User: An exposed phenylalanine sits just before the Cys-Pro-Tyr-Cys motif of this Myxococcales glutaredoxin. How does my nanobody meet that surface?

Target: MSASIVVYRTRFCPYCIRANFLLKGKGVPFEEIDVSGDLERRAWLREATGQHTVPQIFINDRSIGGYSELSALDRSGQLDRLLAEEPQR

Starting nanobody: EVQLVESGGGLVQPGGSLTLSCAASGFISSIDMTAWYRQAPGKKRELVAGIDNDGLIIYMDSVKGRFTISRDNAKNSVYLQMNSLRAEDTAVYYCAALISSPDDPFDYRAYWGQGTLVTVSS

The two are predicted to dock like this:
């Protein structure tokens, strides 16, 4: 069973596009949630992550942060290890 | 308002090359990223390549090493050099200007050209 990945994004956001391409390159399934104009979900994201930006990436229900954080995990090899973890039961 | 005009499409044999051009006019100082999308019949429009204001470039995996995006700021133009073309590259190619909303810097809109047809066929 693969890791559970959820990306909160807006439709044409350049950093969201980069995150999408990085995750596609890993060959793993992931969910994208479009929060364009969704003030309630944007507020929830700010409370959950401490950040008002997109993208916001969750892997196995853990906040990873945005594209910069995702990219750093990928460069260090830590992303591959995280993606290999089983989702929480 | 931003206007985009694509050109350079045509019929080419597998393994051939084409260069697409996207000329931007109007309120171009607001563009955050210029991207090429393509849409094959019966399929969703998909992003092929993009270049942002800092010159950072992205490519979809299937075109890496074959396509090159570049920008000429003096001509307000973005180019897509397509080499080693395959039948699966057949699509209408659209240039898009991705511009953040004045009300929300993380909410972007796309402004599209009319498209240019690329056909890769024997």
């Amino acid at each position: 069973m693969s890791a559970s990945i959820v990306v909160y994004r807006t439709r044409f956001c350049p950093y969201c596009i980069r995150a999408n391409f990085l995750l596609k390159g890993k060959g793993v399934p992931f969910e994208e949630i479009d929060v364009s104009g969704d003030l309630e979900r944007r507020a929830w994201l700010r409370e959950a992550t401490g950040q008002h930006t997109v993208p916001q990436i969750f892997i196995n229900d853990r906040s990873i942060g945005g594209y910069s954080e995702l990219s750093a995990l990928d460069r260090s090899g830590q992303l591959d290890r995280l993606l290999a973890e089983e989702p929480q039961r | 308002e931003v206007q985009l005009v694509e050109s350079g499409g045509g019929l080419v044999q597998p393994g051939g090359s084409l260069t697409l051009s996207c000329a931007a006019s109007g309120f171009i100082s607001s563009i955050d990223m210029t991207a090429w999308y393509r849409q094959a019949p019966g399929k969703k429009r998909e992003l092929v390549a993009g270049i942002d204001n800092d010159g950072l470039i992205i490519y979809m995996d299937s075109v890496k090493g074959r396509f090159t995006i570049s920008r000429d700021n003096a001509k307000n133009s973005v180019y897509l050099q397509m080499n080693s073309l395959r039948a699966e590259d057949t699509a209408v190619y659209y240039c898009a200007a991705l511009i953040s909303s004045p009300d929300d810097p993380f909410d972007y809109r796309a402004y599209w050209g009319q498209g240019t047809l690329v056909t890769v066929s024997s």

Expert: With each chain numbered sequentially, that residue is target Phe12, surrounded by binder Leu98, Tyr108, Ala110 and Trp112. The binder's CDR3 loop also reaches target Arg42, while CDR2 lies against the target helix bearing Ile17, Arg18 and Phe21. All structures and binding effects here are computed predictions, not experimental measurements.

User: What about Leu56Phe + Phe106Trp? Leu56 in CDR2 rests on target Arg18. Phe106 in CDR3 contacts target His52, Thr53 and Val54, with a backbone hydrogen bond to Thr10.

Expert: Predicted affinity is higher, so this variant becomes the reference, the design on which further edits are made and judged. Trp106 keeps the Thr10 bond and adds one to the backbone of target His52, plausibly through its indole NH. Binder Asp54 and Asp107 gain salt bridges to target Arg18 and Arg42, respectively. Neither edit can take sole credit.

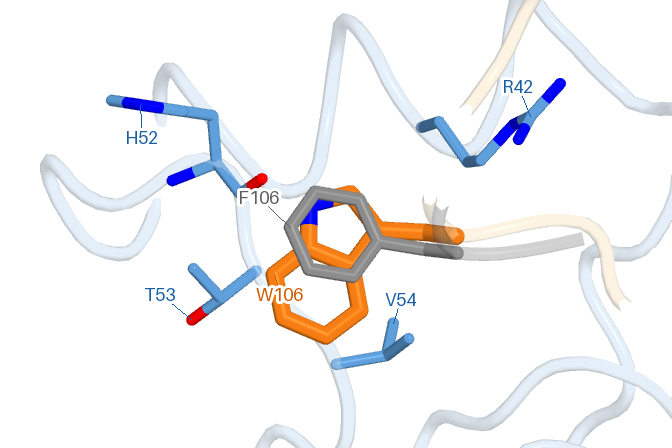
Phe106Trp near target Arg42, His52, Thr53 and Val54, with the old side chain gray, the new one orange and target residues blue. These views use one predicted model apiece and draw its polar contacts as dashes; only those that persist from model to model count as bonds in the text.

User: And Asp54Trp, replacing that CDR2 partner of target Arg18?

Expert: It lowers predicted affinity. Trp54 finds no steady contact, and the links from Trp106 to target His52 and Asp107 to target Arg42 also disappear. An acid probably serves better than bulk beside arginine.

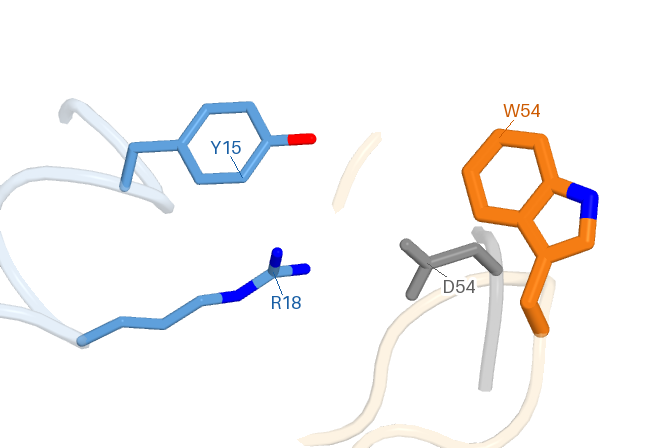
Asp54Trp beside target Tyr15 and Arg18.

User: What does Ile58Tyr + Trp106Phe do? Ile58 in CDR2 touches target Ile17, Arg18 and Phe21, and Trp106 bonds to target Thr10 and His52.

Expert: Predicted affinity is lower. Tyr58 hydrogen-bonds to target Arg18 but leaves Ile17, while the His52 bond and binder Asp107's salt bridge are lost. Either edit could be responsible.

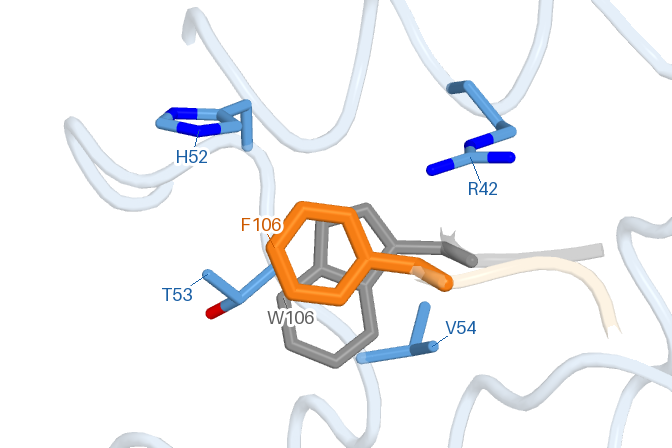
Trp106Phe with target Arg42, His52, Thr53 and Val54.

User: Tyr108 in CDR3 lies against target Phe12, Cys13 and Pro14. How does Tyr108Leu fare?

Expert: Its predicted affinity is far lower. The binder cannot be placed reliably, so there are no contacts to interpret. Branched leucine may be a poor substitute for a flat ring here.

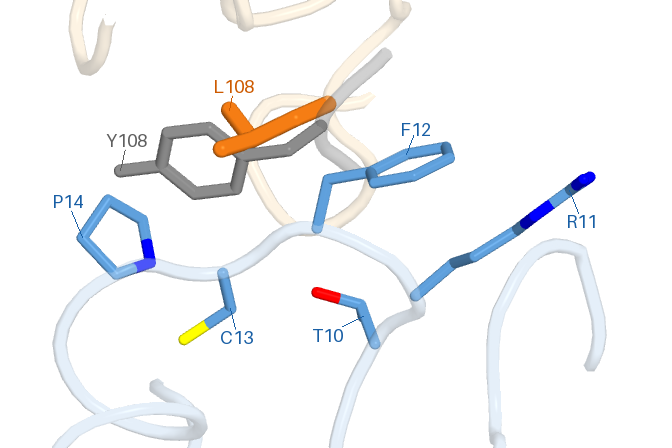
Tyr108Leu along the target stretch from Thr10 to Pro14.

User: Consider Asp32Glu + Tyr108Arg, changing the same tyrosine and a CDR1 residue that grazes target Pro14.

Expert: The pair has lower predicted affinity. Glu32 stays peripheral, and Arg108 still meets target Phe12, Cys13 and Pro14, so the contacts do not explain the drop.

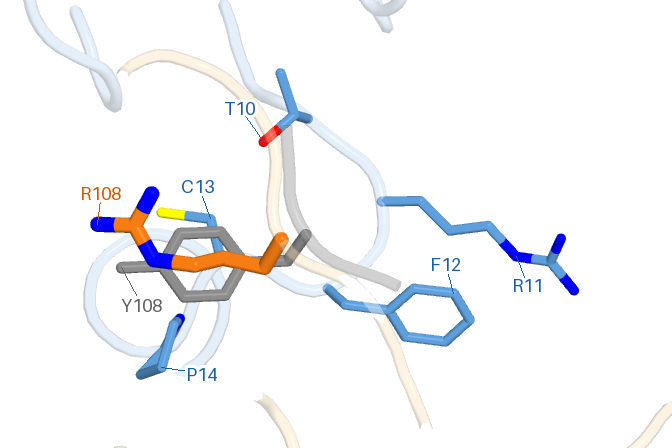
Tyr108Arg beside target Phe12, Cys13 and Pro14.

User: Asp52 in CDR2 forms a salt bridge with target Arg18. What happens with Asp52Lys?

Expert: Predicted affinity is much lower, and no dependable binding arrangement emerges. The likely cause is a positive charge facing the arginine where a negative one attracted it.

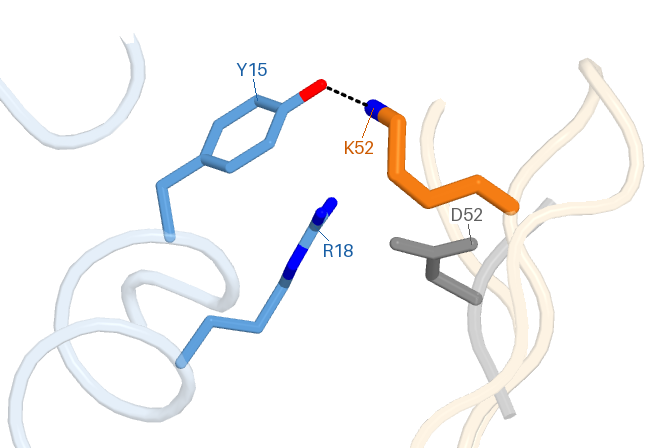
Asp52Lys near target Tyr15 and Arg18.

User: And Ala110Leu, where the CDR3 alanine sits against target Phe12?

Expert: This variant is far lower in predicted affinity, and its position on the target is uncertain. The space beside Phe12 may fit a methyl group but not leucine.

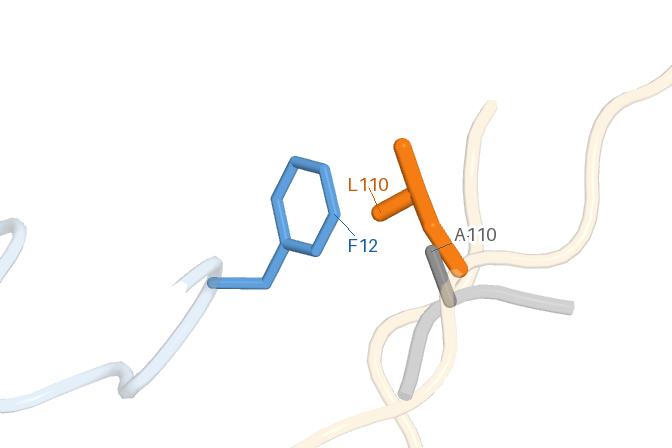
Ala110Leu next to target Phe12.

User: How about Trp106Phe + Tyr108Glu? These rings meet the target's His52 and Phe12 loops, respectively.

Expert: Predicted affinity comes out lower. Phe106 remains in contact but lacks both of tryptophan's hydrogen bonds. Glu108 bonds to target Thr10 and gives up Pro14, and binder Asp107 loses its salt bridge. Both edits may contribute.

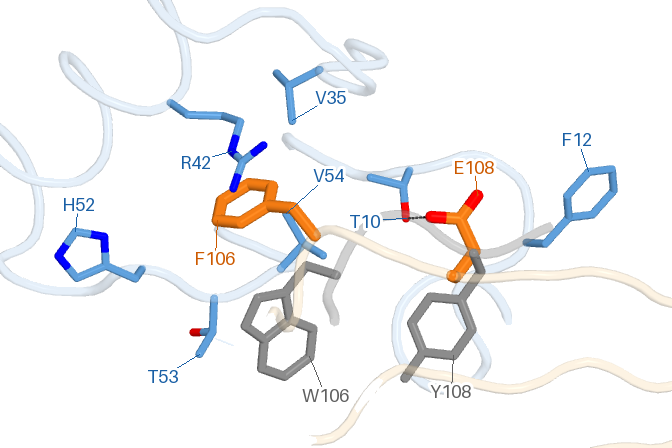
Trp106Phe + Tyr108Glu among target Thr10, Phe12, Val35, Arg42 and His52.

User: What of Ile58Phe + Trp106Phe, changing the isoleucine on target Ile17, Arg18 and Phe21 and the tryptophan bonded to target His52?

Expert: Together they lower predicted affinity. Phe58 loses target Arg18, Phe106 lacks the His52 bond, and binder Asp107 again parts from target Arg42. The two edits' effects cannot be separated.

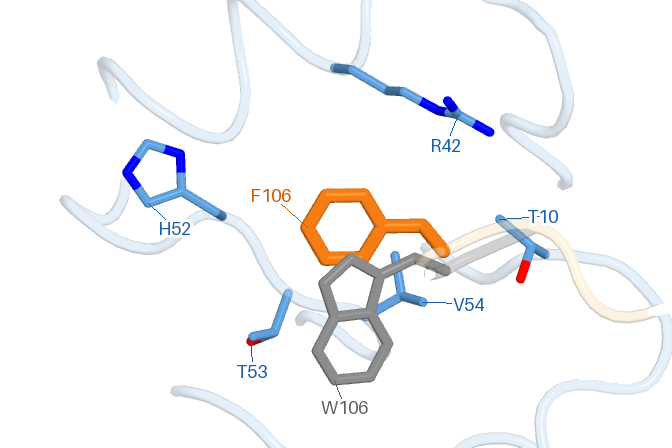
Trp106Phe near target Thr10, Arg42, His52, Thr53 and Val54.

User: Asp107 in CDR3 touches target Ser36 and pairs with Arg42. What does Asp107Leu do?

Expert: It gives higher predicted affinity and becomes the reference. Leu107 keeps the Ser36 contact without the salt bridge, and Trp106 gains target Leu45. Binder Asp104 already pairs with Arg42, so a second acid may be worth less than a nonpolar neighbor that helps the tryptophan settle.

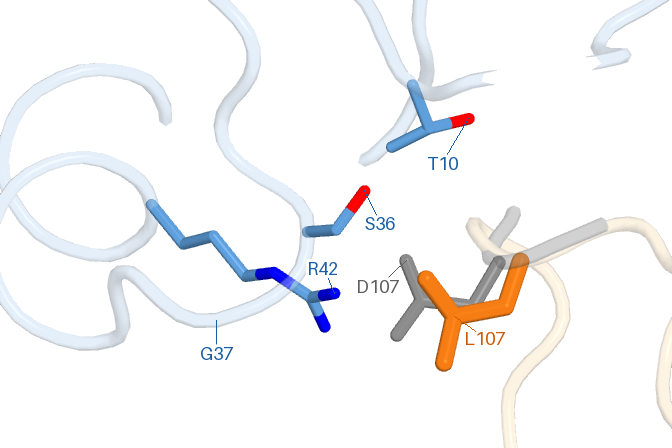
Asp107Leu with target Thr10, Ser36, Gly37 and Arg42.

User: And Tyr59Arg + Tyr108Ala? Tyr59 in CDR2 skims target Phe21, while Tyr108 covers target Phe12, Cys13 and Pro14.

Expert: Predicted affinity is far lower. Arg59 remains marginal, and Ala108 reaches only Phe12. Losing the ring's coverage is the likelier cause, though this variant does not isolate it.

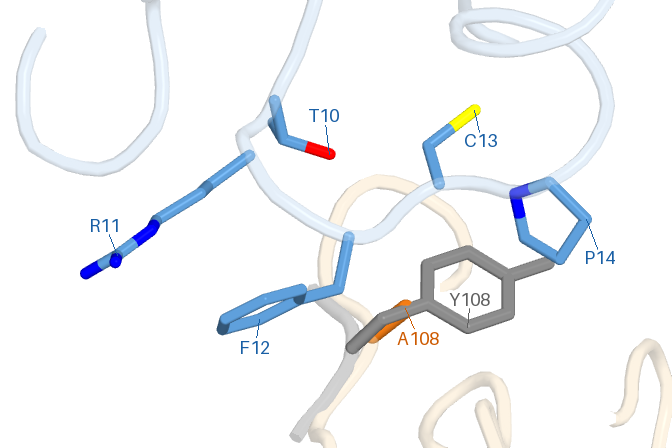
Tyr108Ala along target Thr10 through Pro14.

User: What if Ile58Val trims the side chain touching target Ile17, Arg18 and Phe21?

Expert: Predicted affinity is about the same, and the reference keeps isoleucine. Val58 contacts only Phe21, suggesting that the other contacts at this position are dispensable.

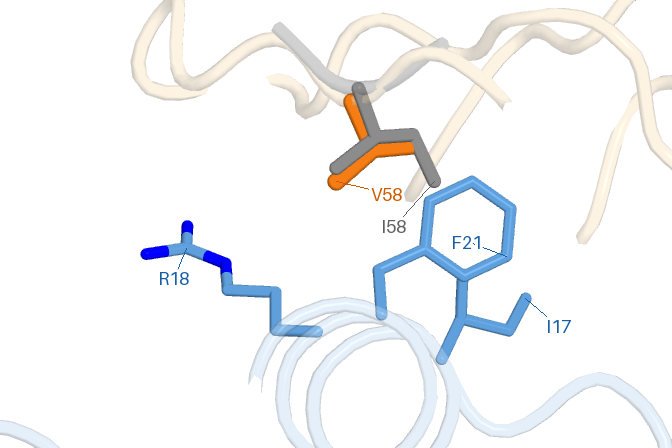
Ile58Val facing target Ile17, Arg18 and Phe21.

User: And Ile58Tyr alone, against that same helix?

Expert: Here predicted affinity is lower. Tyr58 touches target Ile17 and Phe21, but binder framework residue Leu47 loses Phe21 and neighboring contacts shift. The ring probably disturbs the local fit.

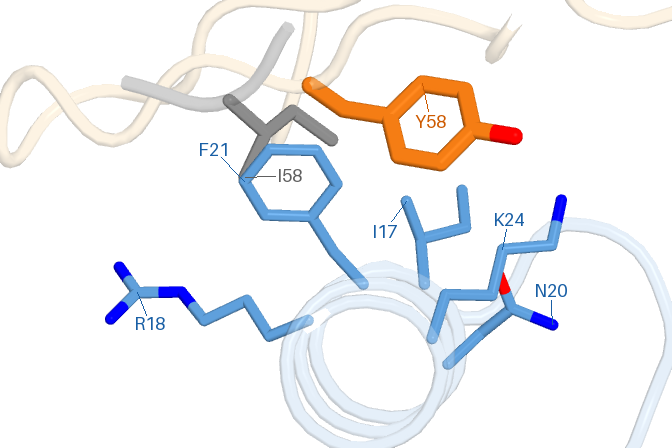
Ile58Tyr with target Ile17, Arg18, Asn20, Phe21 and Lys24.

User: Arg109 in CDR3 only brushes target Phe12. What follows from Arg109Glu?

Expert: Predicted affinity is essentially unchanged, so the reference stands. Glu109 is equally peripheral, and although Trp106 loses target Thr53, charge at position 109 seems to matter little.

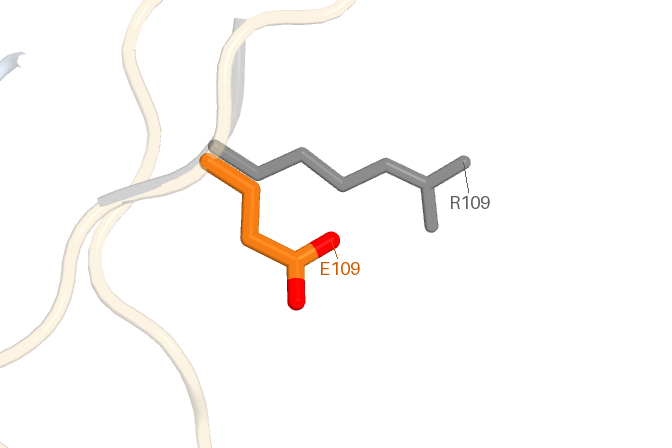
Arg109Glu, with no target residue near enough to draw.

User: How does Ile58Trp fare on the isoleucine's patch of target Ile17, Arg18 and Phe21?

Expert: Much lower predicted affinity results. Trp58 retains only Phe21, but so does valine without penalty, which points to excess bulk as the problem.

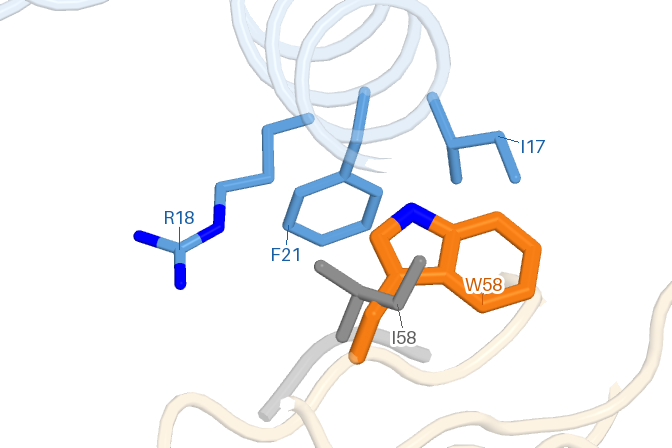
Ile58Trp beside target Ile17, Arg18 and Phe21.

User: What about Ile58Val + Leu107Asp, changing that helix contact and the leucine on target Ser36?

Expert: Predicted affinity is lower. Val58 again touches only target Phe21. Asp107 regains target Arg42 and bonds to the Gly37 backbone, yet Trp106 loses target Leu45. Since valine alone is neutral, the aspartate is probably responsible despite its added polar contacts.

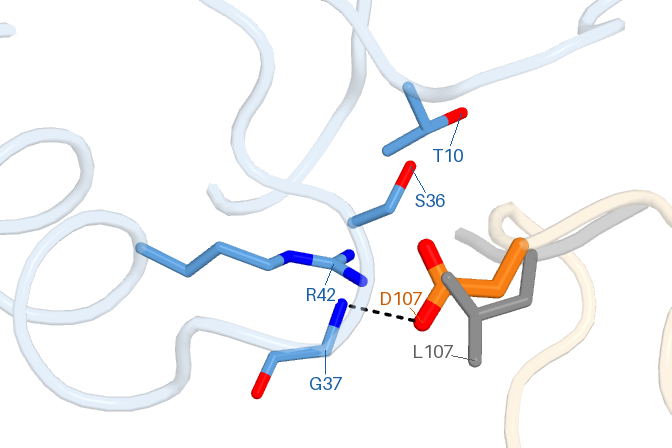
Leu107Asp near target Thr10, Ser36, Gly37 and Arg42.

User: And Asp32Trp + Tyr108Arg? Asp32 lies at the edge of target Pro14, which Tyr108 covers along with Phe12 and Cys13.

Expert: That combination has far lower predicted affinity and yields no trustworthy complex. Removing the tyrosine probably hurts, and bulk at position 32 may add to the cost.

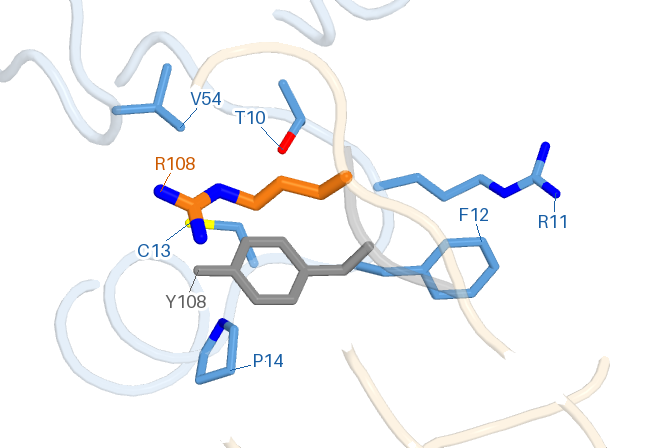
Tyr108Arg with target Thr10 through Pro14 and Val54.

User: What does Ile58Leu + Leu107Val do to the residues touching the target's Ile17 helix and Ser36, respectively?

Expert: Predicted affinity holds about level, and neither edit is kept. Leu58 preserves isoleucine's contacts, while Val107 only grazes target Thr10, Ser36 and Arg42. Modest aliphatic side chains appear acceptable at both positions.

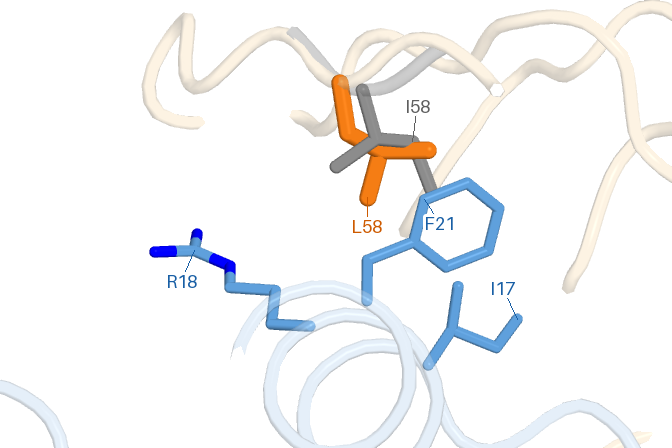
Ile58Leu against target Ile17, Arg18 and Phe21.

User: Which design is best overall?

Expert: The one carrying Leu56Phe + Phe106Trp + Asp107Leu. Its predicted affinity is far higher than the starting design's, with moderate confidence in the modelled interface.

Final nanobody: EVQLVESGGGLVQPGGSLTLSCAASGFISSIDMTAWYRQAPGKKRELVAGIDNDGFIIYMDSVKGRFTISRDNAKNSVYLQMNSLRAEDTAVYYCAALISSPDDPWLYRAYWGQGTLVTVSS

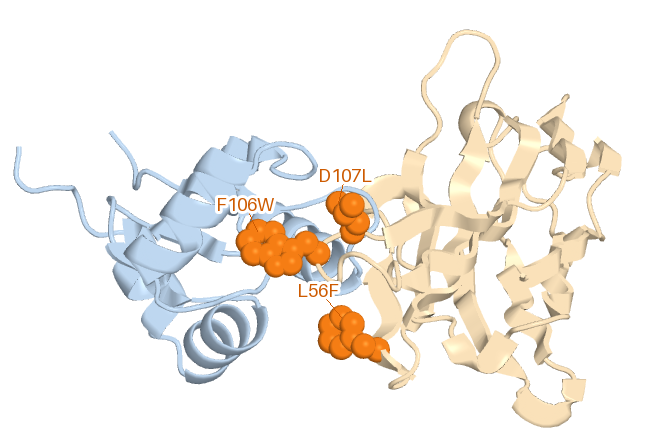
The whole final complex, with the target pale blue, the binder pale orange and side chains that differ from the start as orange spheres.

User: So what does this target want from a binder?

Expert: Around target Phe12, the predictions favor tyrosine at binder position 108 and a small alanine at 110. At target Arg18, they favor the acids Asp52 and Asp54. Phe56 on that arginine and Trp106 bonded to the target His52 backbone are favored together, though neither is tested alone. Binder position 58 suits a modest aliphatic side chain against target Phe21, and 107 does better with nonpolar leucine than with aspartate, even at the cost of a salt bridge. Position 109 tolerates either charge.

The predictions argue against replacing Tyr108, enlarging Ala110 to leucine, removing the acids facing Arg18, or putting an aromatic ring at position 58.